Single and paired replacements in a nanobody designed against ZraR

The target was the transcriptional regulatory protein ZraR from the Burkholderia cepacia complex.

Target sequence: MRSLGGEAREFASGPAFLASDVVSRTGCLICDLQMPEMDGLEVLAEMEARSLHIPTLLVTAFVSARASERVRASTALCLLEKPIDAQELEGWLARALGYG

Starting nanobody (both chains numbered sequentially, without an antibody scheme): DVQLVESGGGLVQPGGSLRLSCAASGRTSSAYSMGWFRQAPGKEREFVVAINWDGSTKDAVSLEGRFTISRDNAKNTVYLQINSLRPEDTAVYYCASSRAVAKYPQPEGRFYSYWGQGTLVTVSS

The two are predicted to dock like this:
């Protein structure tokens, strides 16, 4: 899980990110869909409950129709399959951060 | 890792129709977004139409709905149906695929990492 804003920060879990001092200044979140304790969609739901609208890129080892449907129903921008293609990541980051 | 092969191009008369195919092989998934782009001689590549995993589509407004994408997941194939062909539709048509699921079909080439070799469509009177 990686928070992007003025600087890059890494977090081992959703709860660690949500409790951190960077939550209110995060410009883009890169978050695994499957995580212990709190999955990436649960992190998104908690951010929405706090009225935090952070552009989020979800990441997974395997894309499936079920995962795609859950992502469509969420506020995430996309779901990227590992290993992540650098060109596609750059494009999504530019959109999330407002650079392009 | 994903290979895309377009086919079905050729010489057609104005007002005619043509169906292009794009066969995918290697690491494929019905969840990946796919699209069609084209490039006329001396012009930049332009977006034609894209399809998402859920069957939703987006087409270039300038093409006036004459281009329709469809997908056959059992065959790992996408199609481009081109109707009411005009001389300005003469171009090399490229199939493209990503390894991402976007919330909406993406009209920009930067979101597609895999490209076919292209198939030539020539429209002449």
């Amino acid at each position: 899980m990686r928070s992007l804003g003025g600087e890059a920060r890494e977090f081992a879990s959703g709860p660690a990110f949500l409790a951190s001092d960077v939550v209110s200044r995060t410009g883009c979140l890169i978050c695994d869909l499957q995580m212990p304790e709190m999955d990436g969609l649960e992190v998104l739901a908690e951010m929405e409950a706090r009225s935090l609208h952070i552009p989020t890129l979800l990441v997974t080892a395997f894309v499936s129709a079920r995962a795609s449907e859950r992502v469509r129903a969420s506020t995430a921008l996309c779901l990227l399959e590992k290993p992540i293609d650098a060109q596609e990541l750059e494009g999504w980051l530019a959109r999330a951060l407002g650079y392009g | 890792d994903v290979q895309l092969v377009e086919s079905g191009g050729g010489l057609v008369q104005p007002g005619g129709s043509l169906r292009l195919s794009c066969a995918a092989s290697g690491r494929t998934s019905s969840a990946y977004s796919m699209g069609w782009f084209r490039q006329a001689p001396g012009k930049e590549r332009e977006f034609v139409v894209a399809i998402n995993w859920d069957g939703s589509t987006k087409d270039a407004v300038s093409l006036e709905g004459r281009f329709t994408i469809s997908r056959d997941n059992a065959k790992n194939t996408v199609y481009l149906q081109i109707n009411s062909l005009r001389p300005e539709d003469t171009a090399v048509y490229y199939c493209a695929s990503s390894r991402a699921v976007a919330k909406y079909p993406q009209p920009e080439g930067r979101f597609y990492s895999y490209w076919g070799q292209g198939t030539l469509v020539t429209v002449s009177s």

All structures and binding outcomes described here were computed, and none was measured.

Trial 1. The CDR3 replacement F111N was predicted to be deleterious relative to the starting design, the first incumbent. The phenylalanine had rested against helical target residues G91, W92 and R95, whereas asparagine only grazed E88, G91 and W92. Binder E108 also lost its salt bridge to target R95. A small polar amide probably covered this largely nonpolar patch poorly.

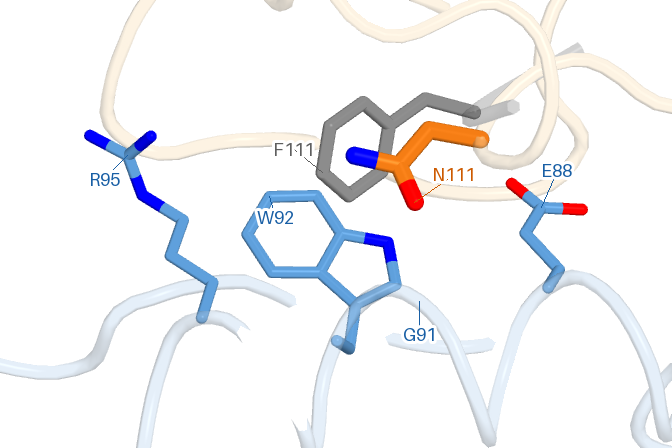
F111N beside target E88, G91, W92 and R95, with the old side chain gray, the new one orange and target residues blue. Only one of the repeated predictions is pictured each time, with dashes for its possible hydrogen bonds; the discussion ignores those that don't recur across predictions.

Trial 2. For R27Q, in CDR1, the prediction was neutral. The arginine had formed a salt bridge with target E81 and a hydrogen bond to the K82 backbone, and glutamine made no lasting contact. Those interactions therefore appeared dispensable, and the incumbent stood.

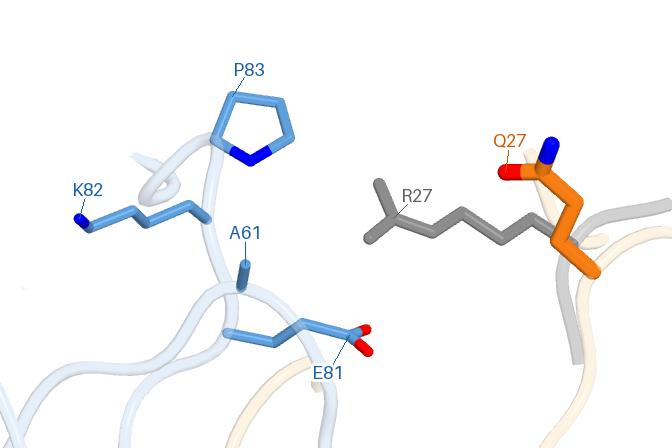
R27Q with target A61, E81, K82 and P83.

Trial 3. R27S together with G109D in CDR3 was predicted to be neutral. Serine, like glutamine, gave up the contacts with target E81 and K82. At position 109, aspartate merely brushed target Q87, as glycine had, suggesting room for an acid there. Neither replacement was kept.

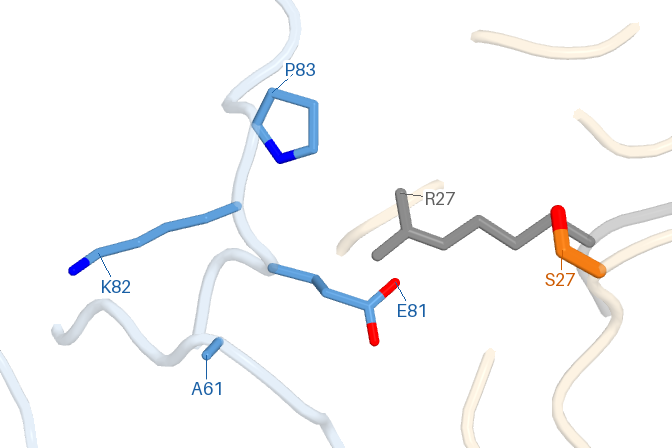
R27S with target A61, E81, K82 and P83.

Trial 4. The CDR3 pair F111I and S113R was predicted to be beneficial and gave a new incumbent. Isoleucine kept nonpolar contact with target G91 and W92, though not R95. Serine had hydrogen-bonded to target D85 and E88; the longer, cationic arginine formed a salt bridge with E88 and reached the backbone of E81 and P83. Binder A100 also settled against target W92. This trial could not divide the credit between the replacements.

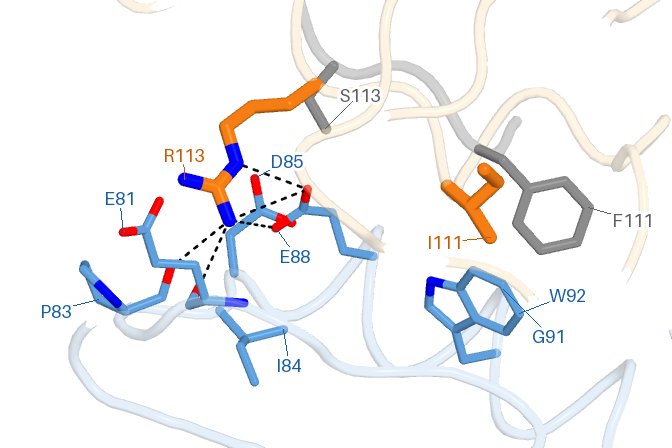
F111I and S113R with target E81, P83, D85, E88, G91 and W92.

Trial 5. R110D with the reversion I111F was predicted to be strongly deleterious. In the incumbent, R110 lay against target Q87 and G91, and I111 against G91 and W92. The variant could not be placed reliably on the target, so no new contacts could explain the result. An aspartate near target E88 and E90 may have been repelled.

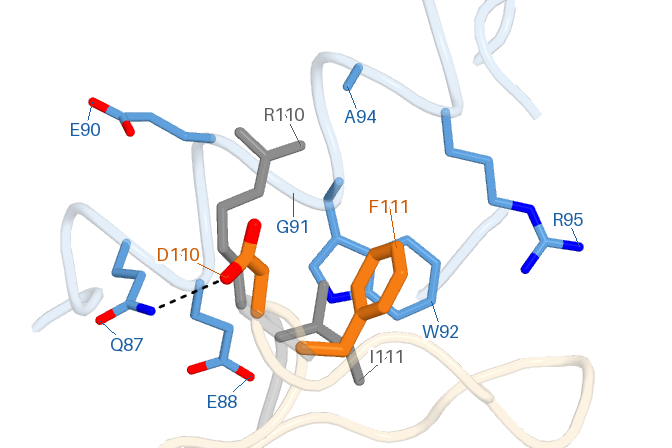
R110D and I111F with target Q87, E88, E90, G91, W92 and R95.

Trial 6. A strongly deleterious effect was predicted for R99Y in CDR3. The arginine had lain against target strand residue E81 and paired with its charge, while tyrosine found no stable partner. Binder R113 also lost its hydrogen bond to the E81 backbone. An uncharged ring was probably a poor substitute for a flexible cation beside this acid.

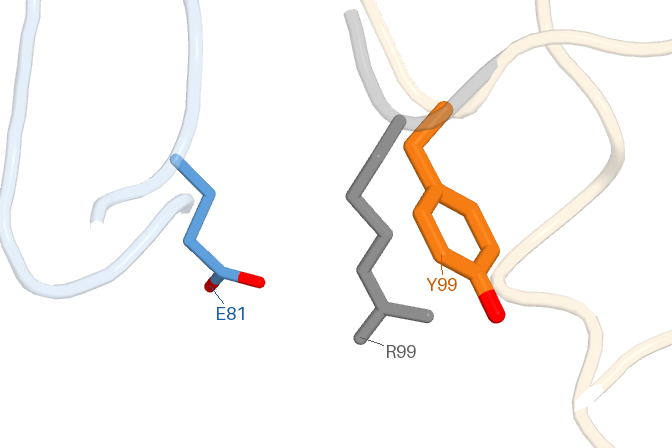
R99Y with target E81.

Trial 7. Combining A100Q and I111T in CDR3 was predicted to be strongly deleterious. Glutamine kept the alanine's contact with target W92 and added L80, and threonine still touched G91 and W92. However, binder R113 lost its hydrogen bonds to the target backbone at E81 and P83. Crowding at position 100, or added polarity on a nonpolar surface at either position, could have been responsible.

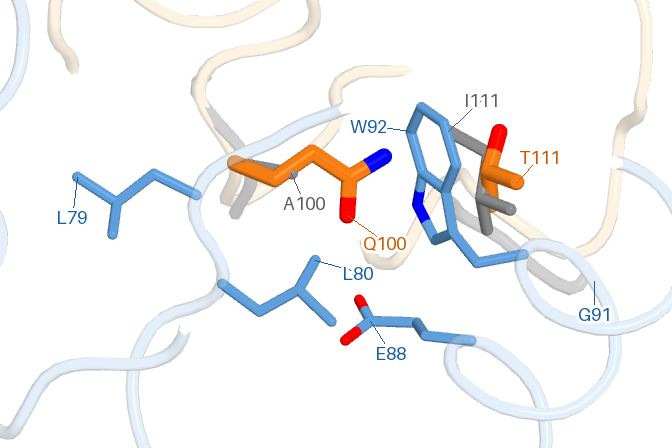
A100Q and I111T with target L79, L80, E88, G91 and W92.

Trial 8. R99N and R110N were jointly predicted to be deleterious. N99 made a hydrogen bond to the target E81 backbone in place of the salt bridge, and N110 kept contact with Q87 but not G91. Binder R113 again lost its bond to E81. Removing two long, positive side chains from an acidic region plausibly explained the decline.

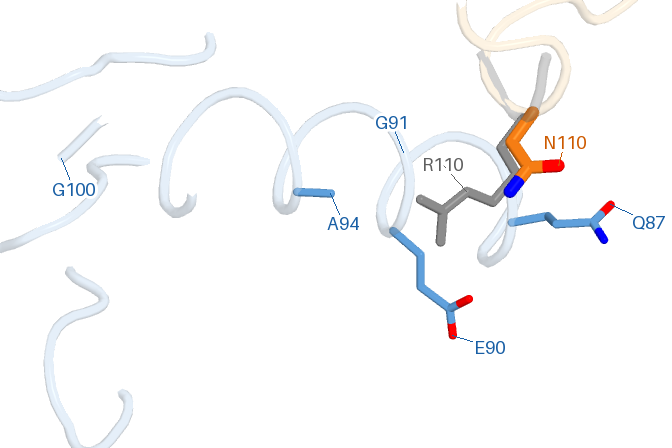
R110N with target Q87, E90, G91 and A94.

Trial 9. The single reversion R113S was predicted to be strongly deleterious. Serine hydrogen-bonded to target E88 but lacked the salt bridge and the links to the E81 and P83 backbone, and binder A100 came away from target W92. Because I111 remained, this comparison indicated that the gain in trial 4 had depended on the arginine.

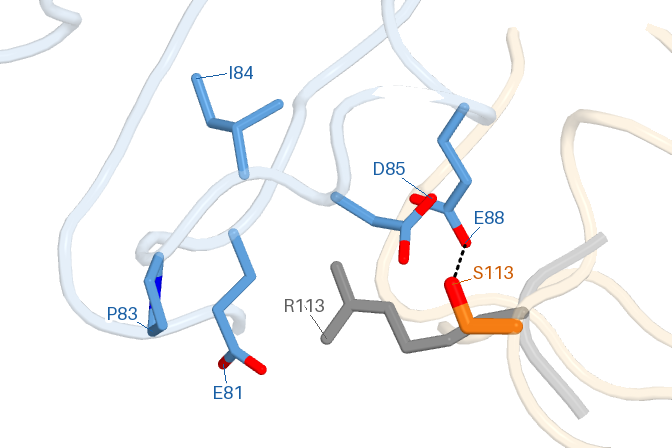
R113S with target E81, P83, D85 and E88.

Trial 10. For R110E with I111F, the predicted effect was strongly deleterious. Glutamate touched target G91 but no longer Q87. Phenylalanine regained target R95, as did binder E108 through a salt bridge, while the contacts of binder A100 with W92 and R113 with E81 were lost. As in trial 5, an acid near target E88 and E90 was a plausible cause, but both trials also changed position 111.

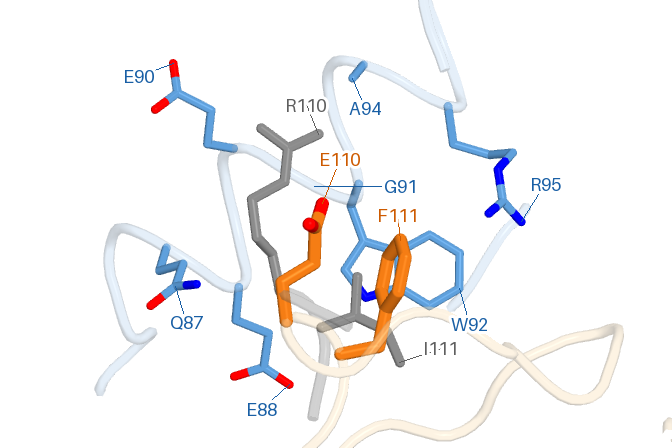
R110E and I111F with target Q87, E88, E90, G91, W92 and R95.

Trial 11. A100Y alone was predicted to be strongly deleterious. Tyrosine touched target W92 just as alanine had, but binder K103 lost its packing and backbone pairing with target L77, and R113 its bond to E81. Losses on both sides of position 100 suggested that the large ring unseated CDR3.

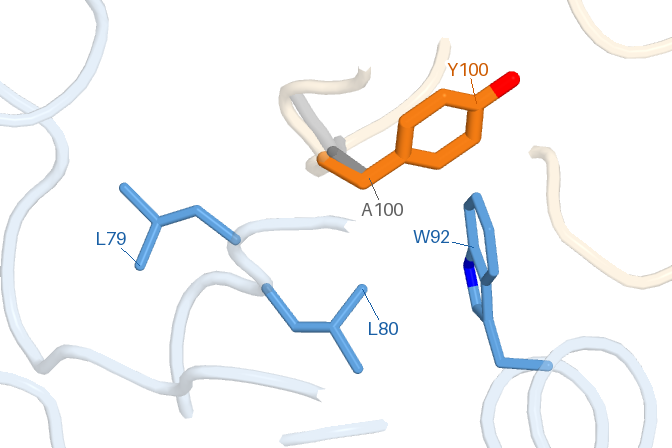
A100Y with target L79, L80 and W92.

Trial 12. The adjacent CDR3 replacements A102R and K103E were predicted to be strongly deleterious. A102 had sat against target W92, while K103 had engaged L77 and the S74 backbone in a target loop. No dependable binding arrangement emerged for the variant. Bulk at position 102 and charge reversal at 103 were both possible causes.

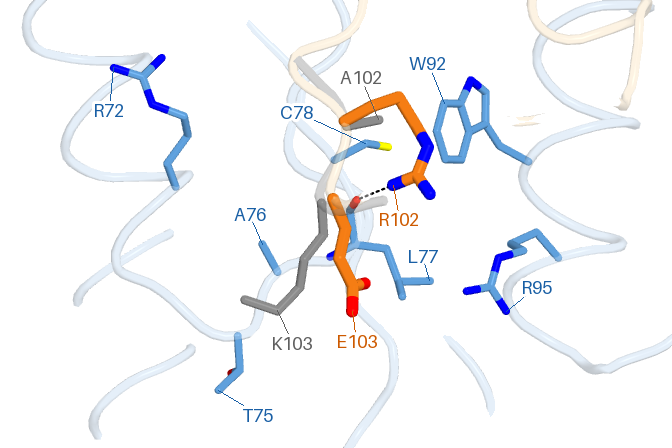
A102R and K103E with target R72, T75, L77, C78, W92 and R95.

Trial 13. K103R was predicted to be beneficial and was carried into the incumbent. Arginine preserved the lysine's hydrogen bond to the target S74 backbone and its packing and backbone pairing with L77, and it added contact with T75. The broad, flat guanidinium group probably covered this loop more fully at the same charge.

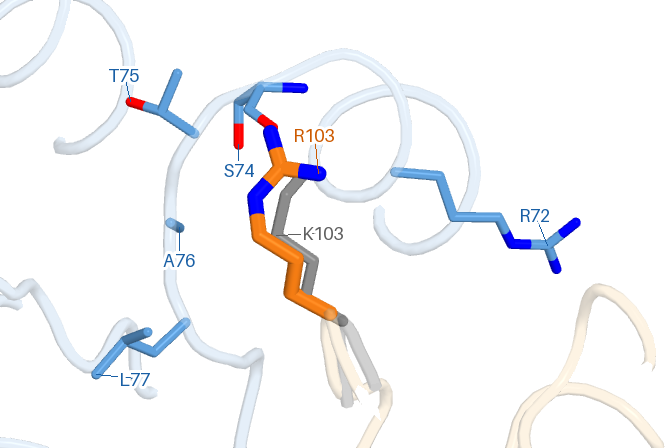
K103R with target R72, S74, T75, A76 and L77.

Trial 14. A31S in CDR1, paired with the reversion R103K, was predicted to be neutral and was not adopted. Alanine had only skimmed target S68 and R72, whereas serine hydrogen-bonded to R72. Lysine held L77 but lost S74 and T75. The new bond may have offset these losses, although A31S was never tried alone.

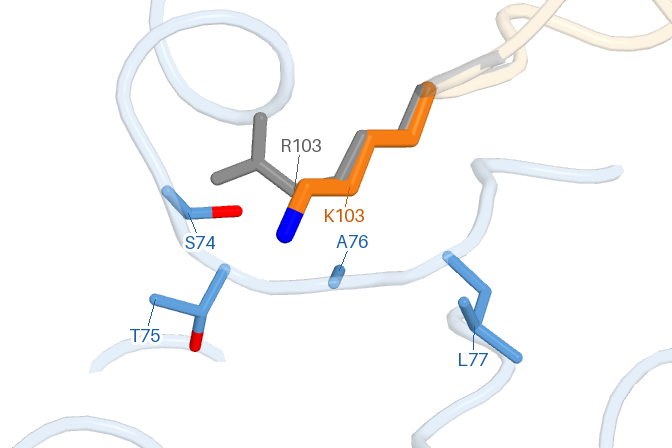
R103K with target S74, T75, A76 and L77.

Trial 15. The prediction for A31K was strongly deleterious. Lysine reached target V63, which the alanine had not, and the nanobody shifted on the target. Binder W53 and D54 in CDR2 gained contacts with target S68, E69 and R72, but R99 lost packing and backbone pairing with E81, and R103 no longer lay against L77. The long side chain apparently moved the binder at the expense of CDR3.

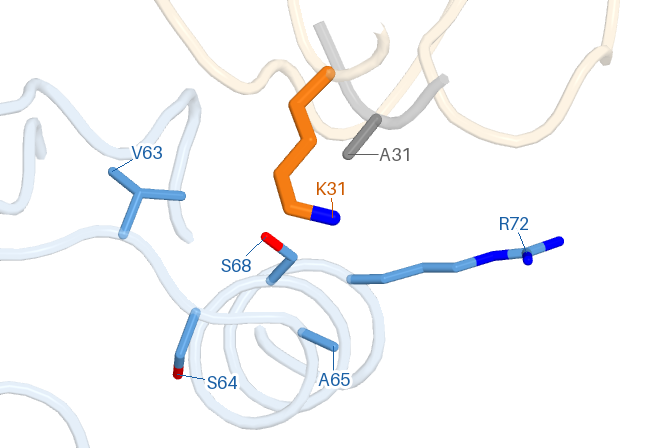
A31K with target V63, S64, A65, S68 and R72.

Trial 16. A100V with E108A, both in CDR3, was predicted to be strongly deleterious. Valine added target C78 and L80 to the contact with W92, while A108 gave up the glutamate's packing on G91 and R95. Hydrogen bonds from binder Q106 to target R95, and from R99 and R113 to E81, disappeared. The result again fitted limited space at position 100, though E108A could have contributed.

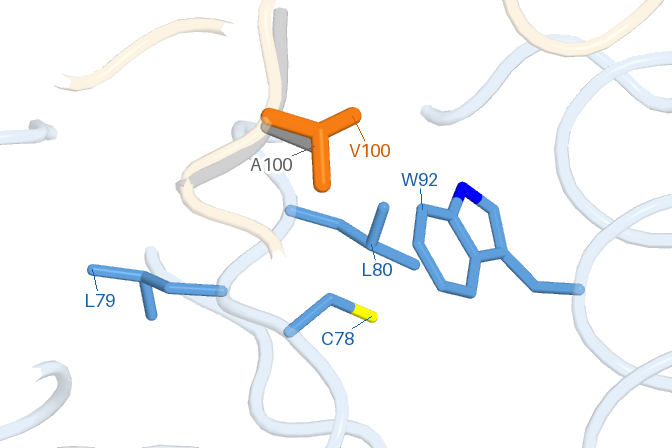
A100V with target C78, L79, L80 and W92.

Trial 17. Together, R27E and V101Y were predicted to be strongly deleterious. Glutamate abolished the salt bridge from position 27 to target E81. In CDR3, tyrosine kept the valine's backbone pairing with target L79 and packed against V71, R72 and L79, but binder R99 and R113 lost contacts with E81. Since uncharged residues at position 27 had been tolerated, repulsion from E81 or an oversized ring seemed likelier causes than the missing bridge.

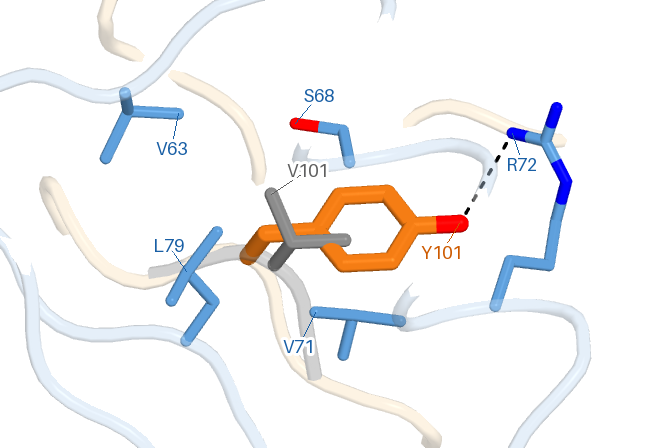
V101Y with target V63, S68, V71, R72 and L79.

Trial 18. V101L with R113N was predicted to be beneficial, and both entered the incumbent. Leucine retained backbone pairing with target L79 and extended to helical S68, V71 and R72. Asparagine kept a hydrogen bond to target E88 but gave up the arginine's salt bridge and its bonds to the E81 and P83 backbone. Binder R99 also lost packing and backbone pairing with E81. Better filling at position 101 may have outweighed these losses, although neither replacement was isolated; arginine at 113 was not essential in this setting.

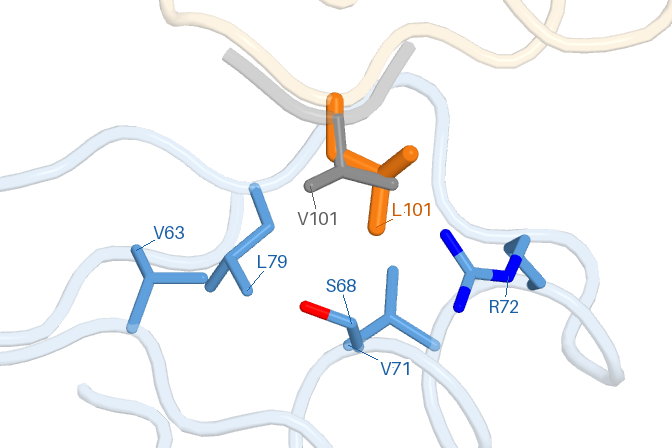
V101L with target V63, S68, V71, R72 and L79.

Trial 19. The CDR3 replacements P107D and E108D were predicted to be neutral, leaving the incumbent unchanged. D107 lost the proline's contact with target R95, and the shorter D108 left R95 and only grazed G91. Binder Q106 no longer hydrogen-bonded to R95. These contacts thus appeared to contribute little, unless added negative charge near R95 compensated.

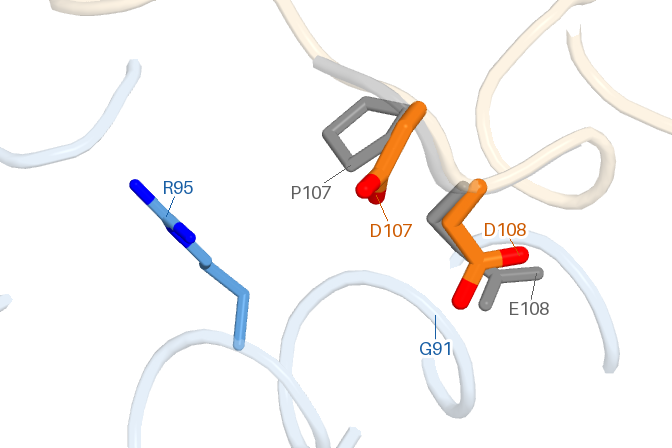
P107D and E108D with target G91 and R95.

The best design came from trial 18 and differed from the start by V101L, K103R, F111I and S113N. It was predicted to be far better than the starting nanobody, with a confidently modelled interface.

Final sequence: DVQLVESGGGLVQPGGSLRLSCAASGRTSSAYSMGWFRQAPGKEREFVVAINWDGSTKDAVSLEGRFTISRDNAKNTVYLQINSLRPEDTAVYYCASSRALARYPQPEGRIYNYWGQGTLVTVSS

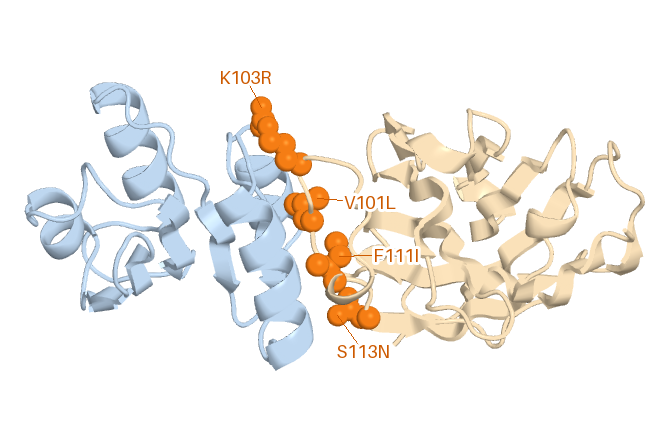
The final complex, with the target pale blue, the binder pale orange and side chains differing from the start shown as orange spheres.

Overall, the predictions favored an interface carried by CDR3, with the backbone of binder positions 101 and 103 paired to target L79 and L77. The preferred side chains were a medium aliphatic residue, leucine, at 101 against target S68, V71 and R72, and arginine at 103 over S74, T75 and L77. Around target W92, the best designs kept alanine at 100 and 102 and a nonpolar residue at 111. Position 113 supplied a polar partner for target E88, either arginine or, alongside L101, asparagine. Arginine was best retained at 110, against target Q87 and G91, and at 99, although its contacts with E81 had diminished by the end.

The predictions disfavored tyrosine at binder position 99 or 100, lysine at 31 and asparagine at 111. Evidence from paired replacements also argued, less directly, against any enlargement at 100 or 102, tyrosine at 101, and acids at 103 or 110. Uncharged residues at 27 and aspartates at 107 to 109 were tolerated. Additional contacts were not enough for a predicted gain, and several larger side chains that made them did so while loosening the rest of CDR3 from the target.